# Fitting a minibinder to a bacterial thioesterase

The edge of a β-sheet poses a mixed chemical problem: its backbone offers hydrogen bonds to a partner strand, while the side chains around it range from oily to charged. Here the edge belongs to a bacterial thioesterase and lies beside a helix. A 72-residue minibinder meets it with a strand, a helix and a loop.

Target sequence: MRYLAKVHVRWDDLDAFGHINNAKYLTYAQEARSDFTWFSRQKAGKTPLLFDMVVARAEVDYIEPIYDGGMDVDCQIWITRIGNASFEMEYEIIHKGVIRARVKTTQVAVSVETKRSRPLSDEEREFLAEYLEESK

Starting binder sequence: SNRAMMEELFEQLKDLFKQQGDEFKLPDDEIILFYFNGEVVRFTQTVDEDGNVSHVLQVFDADGNLIDELEQ

All structures and effects on binding described here are computed predictions, not laboratory measurements. Each step alters the current lead, the best design so far, and its substitutions are carried forward only if the variant becomes the new lead.

## Step 1: L26H and I32F

Does predicted binding get worse or better with L26H and I32F? Much worse, most likely.

In the starting design, binder loop residue L26 rests against target V54, A56 and V108, while the backbone of binder I32 pairs with target A58 and V60. The variant cannot be placed reliably on the target. Polar histidine may suit the oily patch poorly, but either substitution could be responsible.

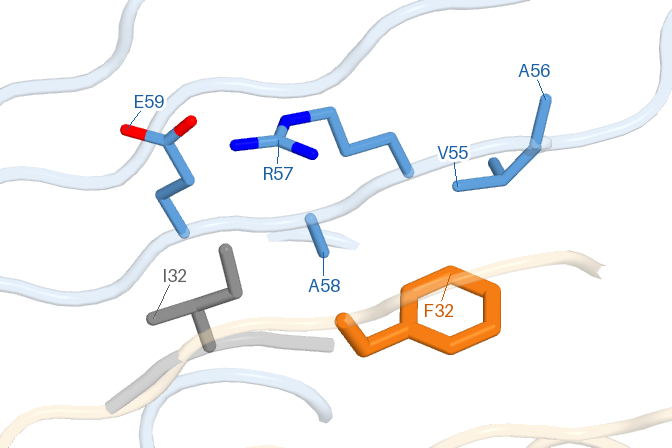
I32F laid onto the earlier pose, with the old side chain gray, the new one orange and target V55 through E59 blue. The close-ups each come from a single predicted structure, whose polar contacts are dashed; the text follows the consensus of the predictions, so the two can differ.

## Step 2: I32G

Does I32G improve binding? No, it is predicted to make binding worse.

Again, no dependable pose emerges. Glycine can in principle form the same backbone hydrogen bonds as isoleucine, but it is far more flexible and may loosen the pairing strand.

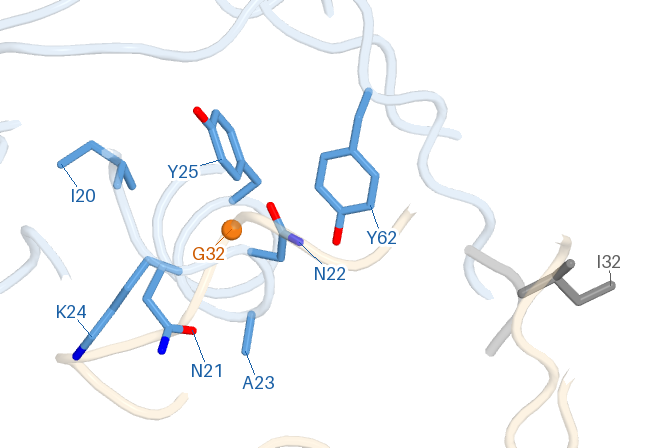
I32G laid onto the earlier pose, with target I20 through Y25 and Y62.

## Step 3: L16W and D29Q

Where does the variant with L16W and D29Q land relative to the current lead? Far above it in the predictions, so it becomes the lead.

On the binder helix, L16 lies against target L26. The larger W16 also reaches target V55 and A58, and hydrogen bonds to the backbone of target L26. On the binder strand, Q29 keeps aspartate's contact with target A56 and adds a hydrogen bond to the target V55 backbone.

Nearby, binder Q20 leaves target V54 and V55 to bond with Q30 and R33, binder Q19 loses its bond to Q30, and binder F24 gains contact with target K115. Fuller packing and new hydrogen bonds plausibly explain the gain, which belongs to the pair.

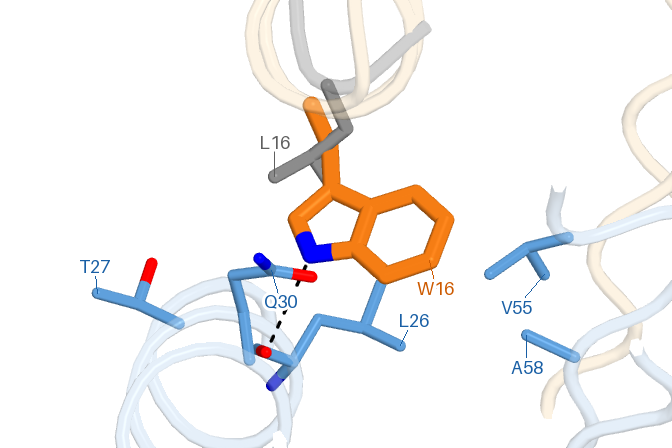
L16W with target L26, T27, Q30, V55 and A58.

## Step 4: E8Q

How does E8Q affect this binder? The variant probably matches the current lead, so E8 stays.

Either side chain at this helix position only grazes target N21, which suggests that its charge matters little.

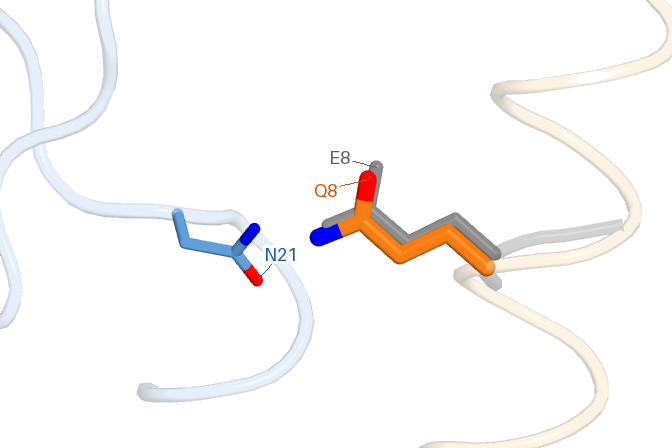
E8Q beside target N21.

## Step 5: D28K and F36P

Is binding expected to get worse or better with D28K and F36P? Better, most likely, and both are carried forward.

Binder position 28 only brushes target A56, before and after. Just past the strand, P36 sits against target Y62, which F36 hardly reaches in the previous lead. Binder Q20 also gains packing against target Q30. Proline's rigid ring may steady the loop, though its effect is not separated from the charge reversal.

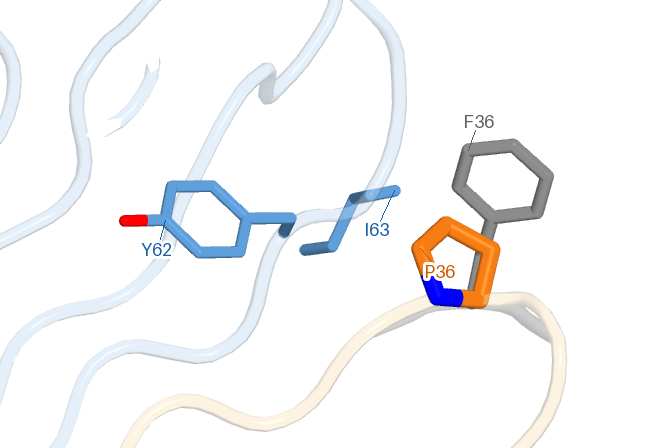
F36P with target Y62 and I63.

## Step 6: L13F and E30R

Do L13F and E30R improve binding? No, predicted binding gets worse.

On the binder helix, F13 presses against target A23 and L26, where L13 makes little contact. Binder R30 keeps the backbone pairing with target A56 and A58, but replaces E30's salt bridge to target R57 with neighboring positive charges. That repulsion probably outweighs any packing benefit.

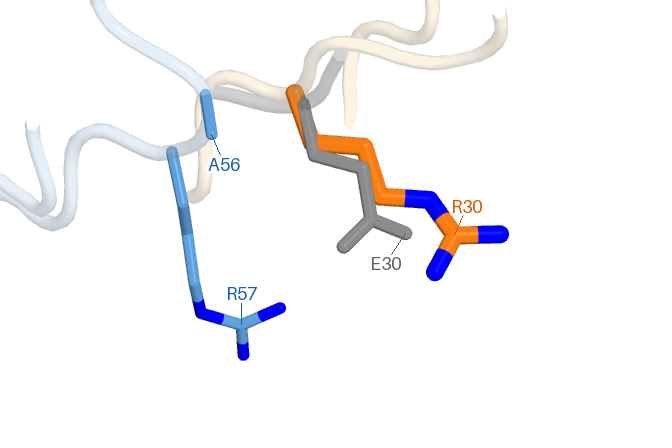
E30R with target A56 and R57.

## Step 7: F24I and F34E

Where do F24I and F34E place the binder relative to the current lead? On par, by prediction, so neither is kept.

In the binder loop, the smaller I24 loses target V54 but retains V110, V112 and K115. On the strand, E34 keeps the backbone pairing but trades packing against target E59 for a negative charge near the acidic E59 and D61. The contacts do not explain why these changes cost so little.

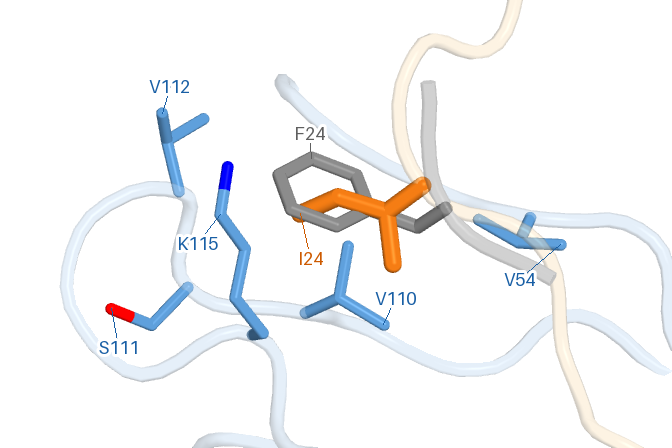
F24I with target V54, V110, V112 and K115.

## Step 8: Q20F and F24W

How does the binder fare with Q20F and F24W? It probably underperforms the current lead.

Binder F20 still touches target Q30 but cannot make glutamine's hydrogen bonds to Q30 and R33. Binder W24 keeps target V54 and V110 while losing V112 and K115, and binder W16 loses target A58. The bulkier rings seem to cost both polar bonds and fit.

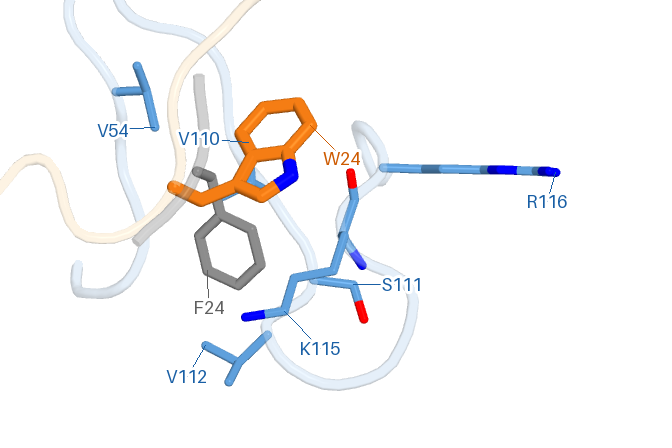
F24W with target V54, V110, V112, K115 and R116.

## Step 9: W16K and L33F

Does modelled binding get worse or better with W16K and L33F? Far worse, most likely.

The binder adopts a different pose. K16 loses tryptophan's contacts with target L26, V55 and A58 and ends up near the likewise positive target R57. Binder residue 33 leaves target V60 and Y62 to lie against R57. Putting a charge in place of a well-packed ring is a plausible cause, though F33 may contribute.

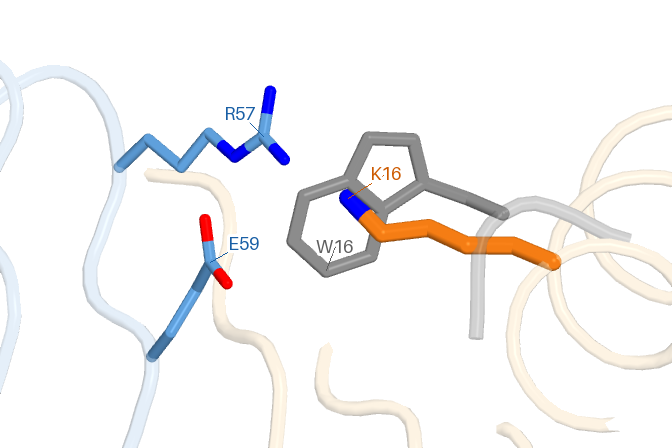
W16K with target R57 and E59, the old binder laid onto the new pose.

## Step 10: L26V and Y35L

Do L26V and Y35L improve binding? No, they are predicted to make it much worse.

Binder L26 nestles against target V54 and A56, whereas the shorter valine only skims V54. Binder L35 touches target Y62, as tyrosine does, and binder Q20 loses its packing against target Q30. Reduced reach into the oily patch may explain the drop, but so may removing the aromatic ring.

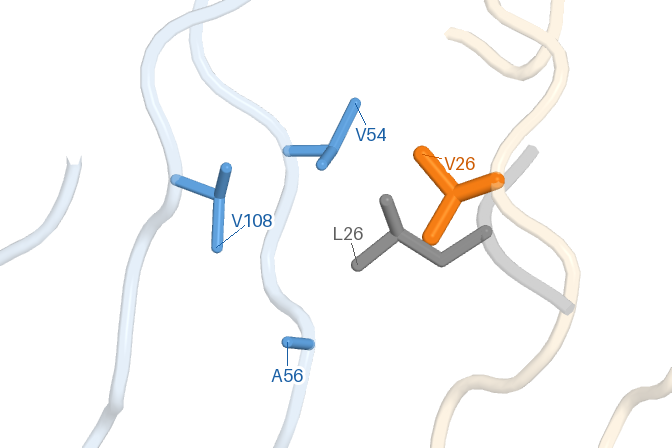
L26V with target V54, A56 and V108.

## Step 11: Q12W and I31V

Where does the variant with Q12W and I31V land? Below the current lead in the predictions.

On the binder helix, W12 adds target L26 to an existing contact with A23. On the strand, V31 scarcely reaches that same leucine, which I31 contacts well. Binder W16 loses its hydrogen bond and its contact with target A58, and binder Q20 loses packing against target Q30. The pair appears to disturb the fit around W16.

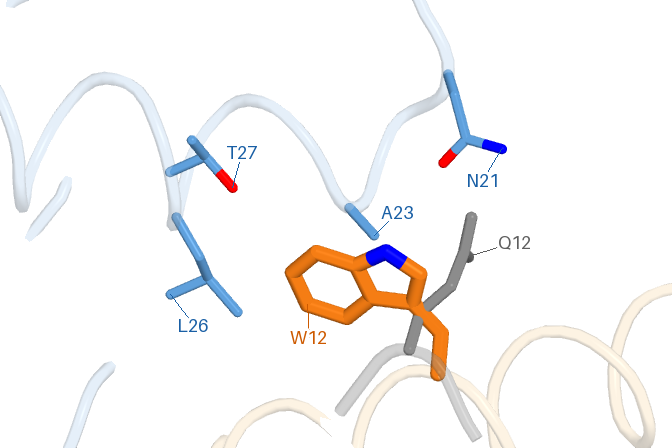
Q12W with target N21, A23, L26 and T27.

## Step 12: F34R

How does F34R compare with the current lead? It probably outperforms it, and becomes the new lead.

Binder F34 lies against target E59. Arginine forms salt bridges with both E59 and D61 and preserves the backbone pairing with target V60 and Y62. These attractions apparently outweigh its closeness to positive target R57 and a lost contact between binder I32 and R57. Charge is probably not the whole story, since glutamate is tolerated here in step 7.

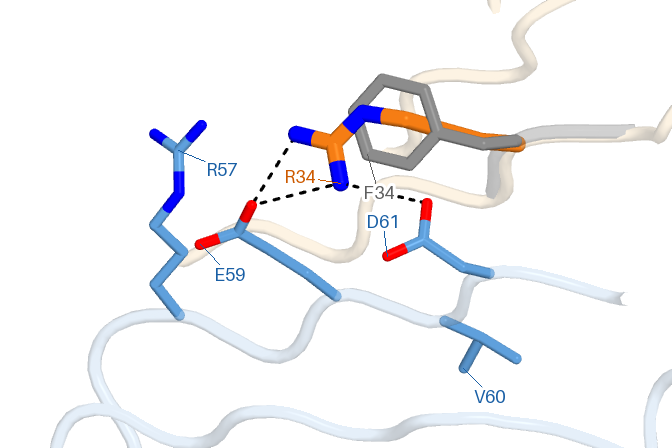
F34R with target R57, E59, V60 and D61.

## Step 13: I32W and Y35N

Is predicted binding worse or better with I32W and Y35N? Worse, most likely.

Binder W32 keeps isoleucine's backbone bonds and contact with target E59, and adds R57. Binder R34 also gains packing against E59. The small N35, however, hardly reaches target N22 and Y62, which tyrosine leans on. That loss may exceed any gain.

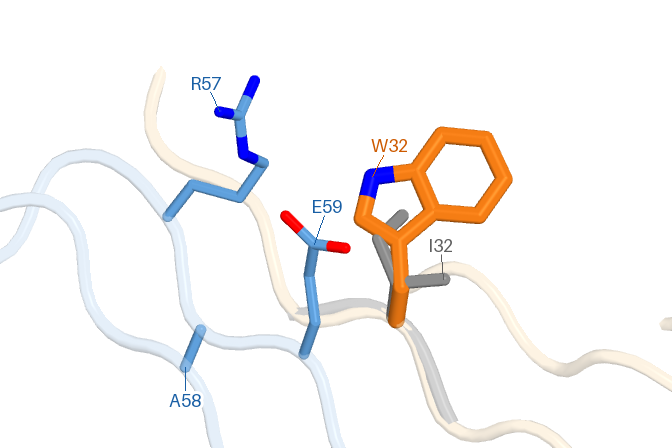
I32W with target R57, A58 and E59.

## Step 14: I32H and Y35Q

Do I32H and Y35Q improve binding? No, computed binding is worse.

Binder H32 adds a hydrogen bond to target R57, while binder Q35 keeps target Y62 but loses N22. The cost could come from removing the tyrosine ring or from giving up isoleucine's strong preference for strands.

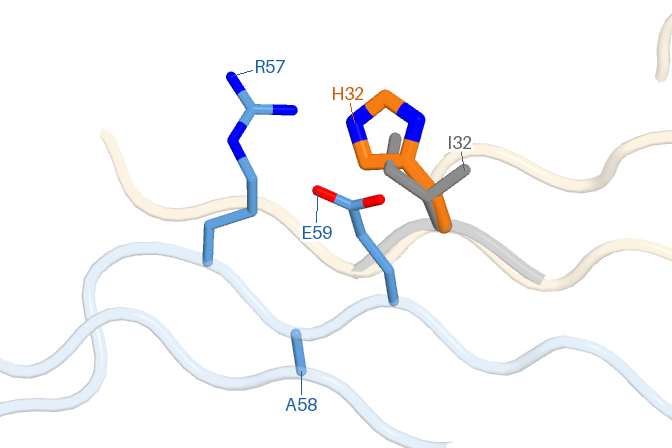
I32H with target R57, A58 and E59.

## Step 15: L9T

Where does L9T land relative to the current lead? Level with it in the predictions, so L9 stays.

This binder helix residue only brushes target A23, and threonine makes no lasting contact. There seems to be little to lose here.

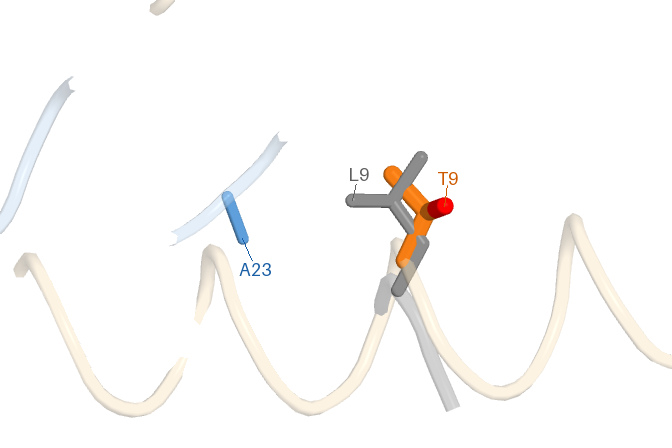
L9T with target A23.

## Step 16: W16S and Q20Y

What do W16S and Q20Y do to this binder? It probably falls behind the current lead.

Serine reduces tryptophan's packing and hydrogen bond to a faint contact with target L26. Binder Y20 gives up the bonds to target Q30 and R33 and merely grazes M53 and V54. Both changes plausibly loosen the binder helix's hold.

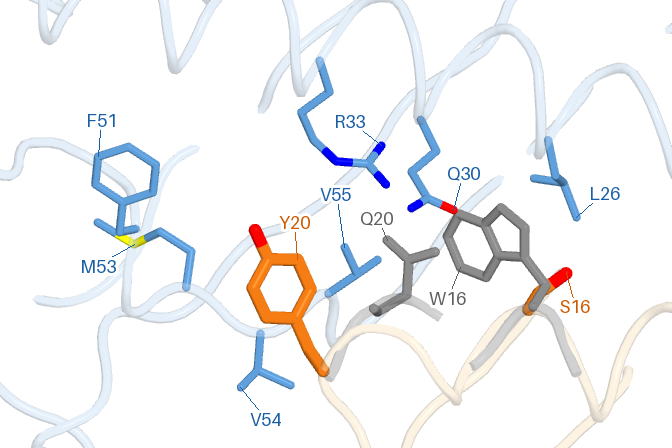
W16S and Q20Y with target L26, Q30, R33, M53, V54 and V55.

## Step 17: E30W and R34I

Should we expect worse or better binding with E30W and R34I? Far worse, most likely.

Both strand positions keep their backbone pairing, with binder W30 against target R57 and binder I34 against target E59 and D61. The salt bridges disappear, however, suggesting that nonpolar contact cannot replace charge pairing on this face.

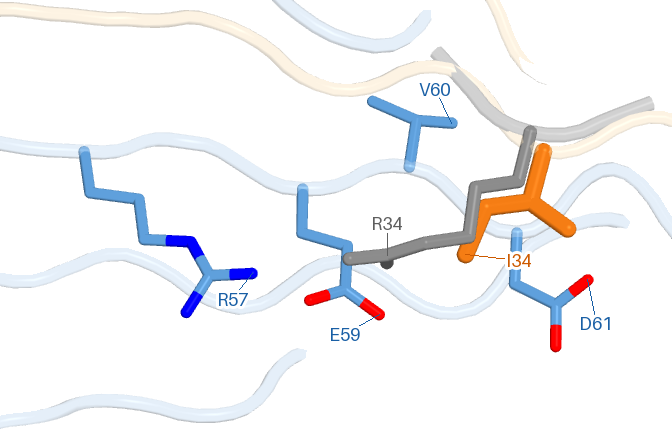
R34I with target R57, E59, V60 and D61.

## Step 18: K28R and Y35F

Do K28R and Y35F improve binding? No, the predicted effect is roughly neutral, and the lead stands.

Binder position 28 remains at the fringe of target A56. Binder F35 preserves tyrosine's contacts with target N22 and Y62, so the hydroxyl appears dispensable.

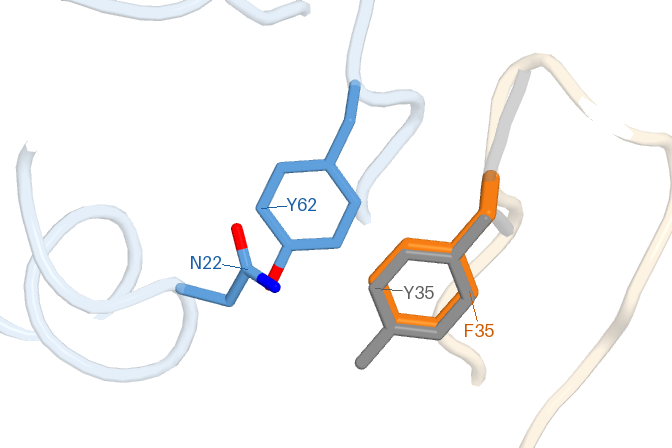
Y35F with target N22 and Y62.

## Step 19: Q20E and K28W

Where does the variant with Q20E and K28W land? On par with the current lead, by prediction, so neither is kept.

Binder E20 still bonds to target Q30, touches V55 and turns the hydrogen bond with R33 into a salt bridge. The cost of stripping water from a charge may cancel the benefit. Binder W28, like lysine, only skims target A56.

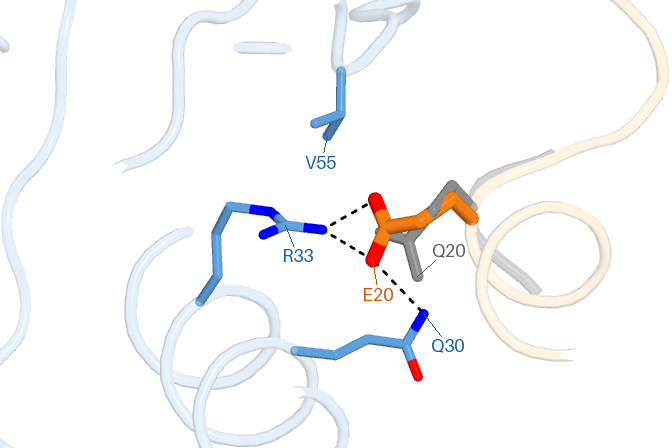
Q20E with target Q30, R33 and V55.

## What this target wants from a binder

The best design comes from step 12. It carries L16W, D28K, D29Q, F34R and F36P, and is predicted to bind far better than the start, with a confidently modelled interface.

Final binder sequence: SNRAMMEELFEQLKDWFKQQGDEFKLPKQEIILRYPNGEVVRFTQTVDEDGNVSHVLQVFDADGNLIDELEQ

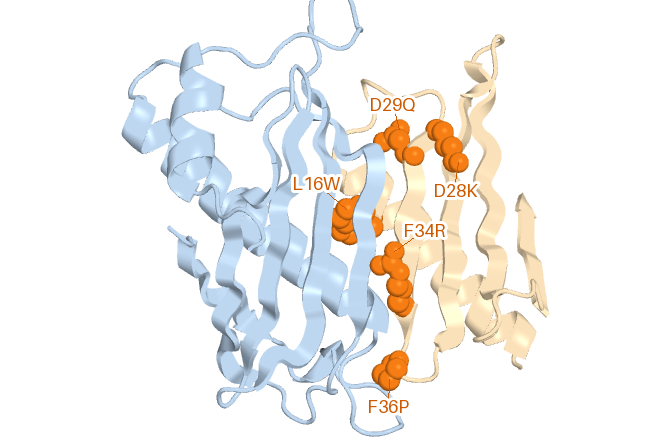
The final complex, with the target pale blue, the binder pale orange and side chains that differ from the start as orange spheres.

The predictions favor a binder strand that pairs with the target edge from A56 to Y62 and complements its charges: acidic E30 opposite target R57, and basic R34 opposite target E59 and D61. Along that strand they favor hydrogen-bonding Q29, hydrophobic I31, I32 and L33, and an aromatic ring at 35, followed by P36.

On the binder helix, they favor tryptophan at 16 and a polar partner for target Q30 and R33 at 20, either glutamine or glutamate. In the binder loop, they favor a hydrophobic residue at 24 and leucine at 26. Binder positions 8, 9 and 28 appear tolerant.

They disfavor glycine at binder position 32, losing the strand's salt bridges, shrinking the side chains at 16, 26 or 35, and adding bulk at the expense of hydrogen bonds. Most of these preferences are inferred from paired substitutions; among the gains and losses, only F34R and I32G are tested alone.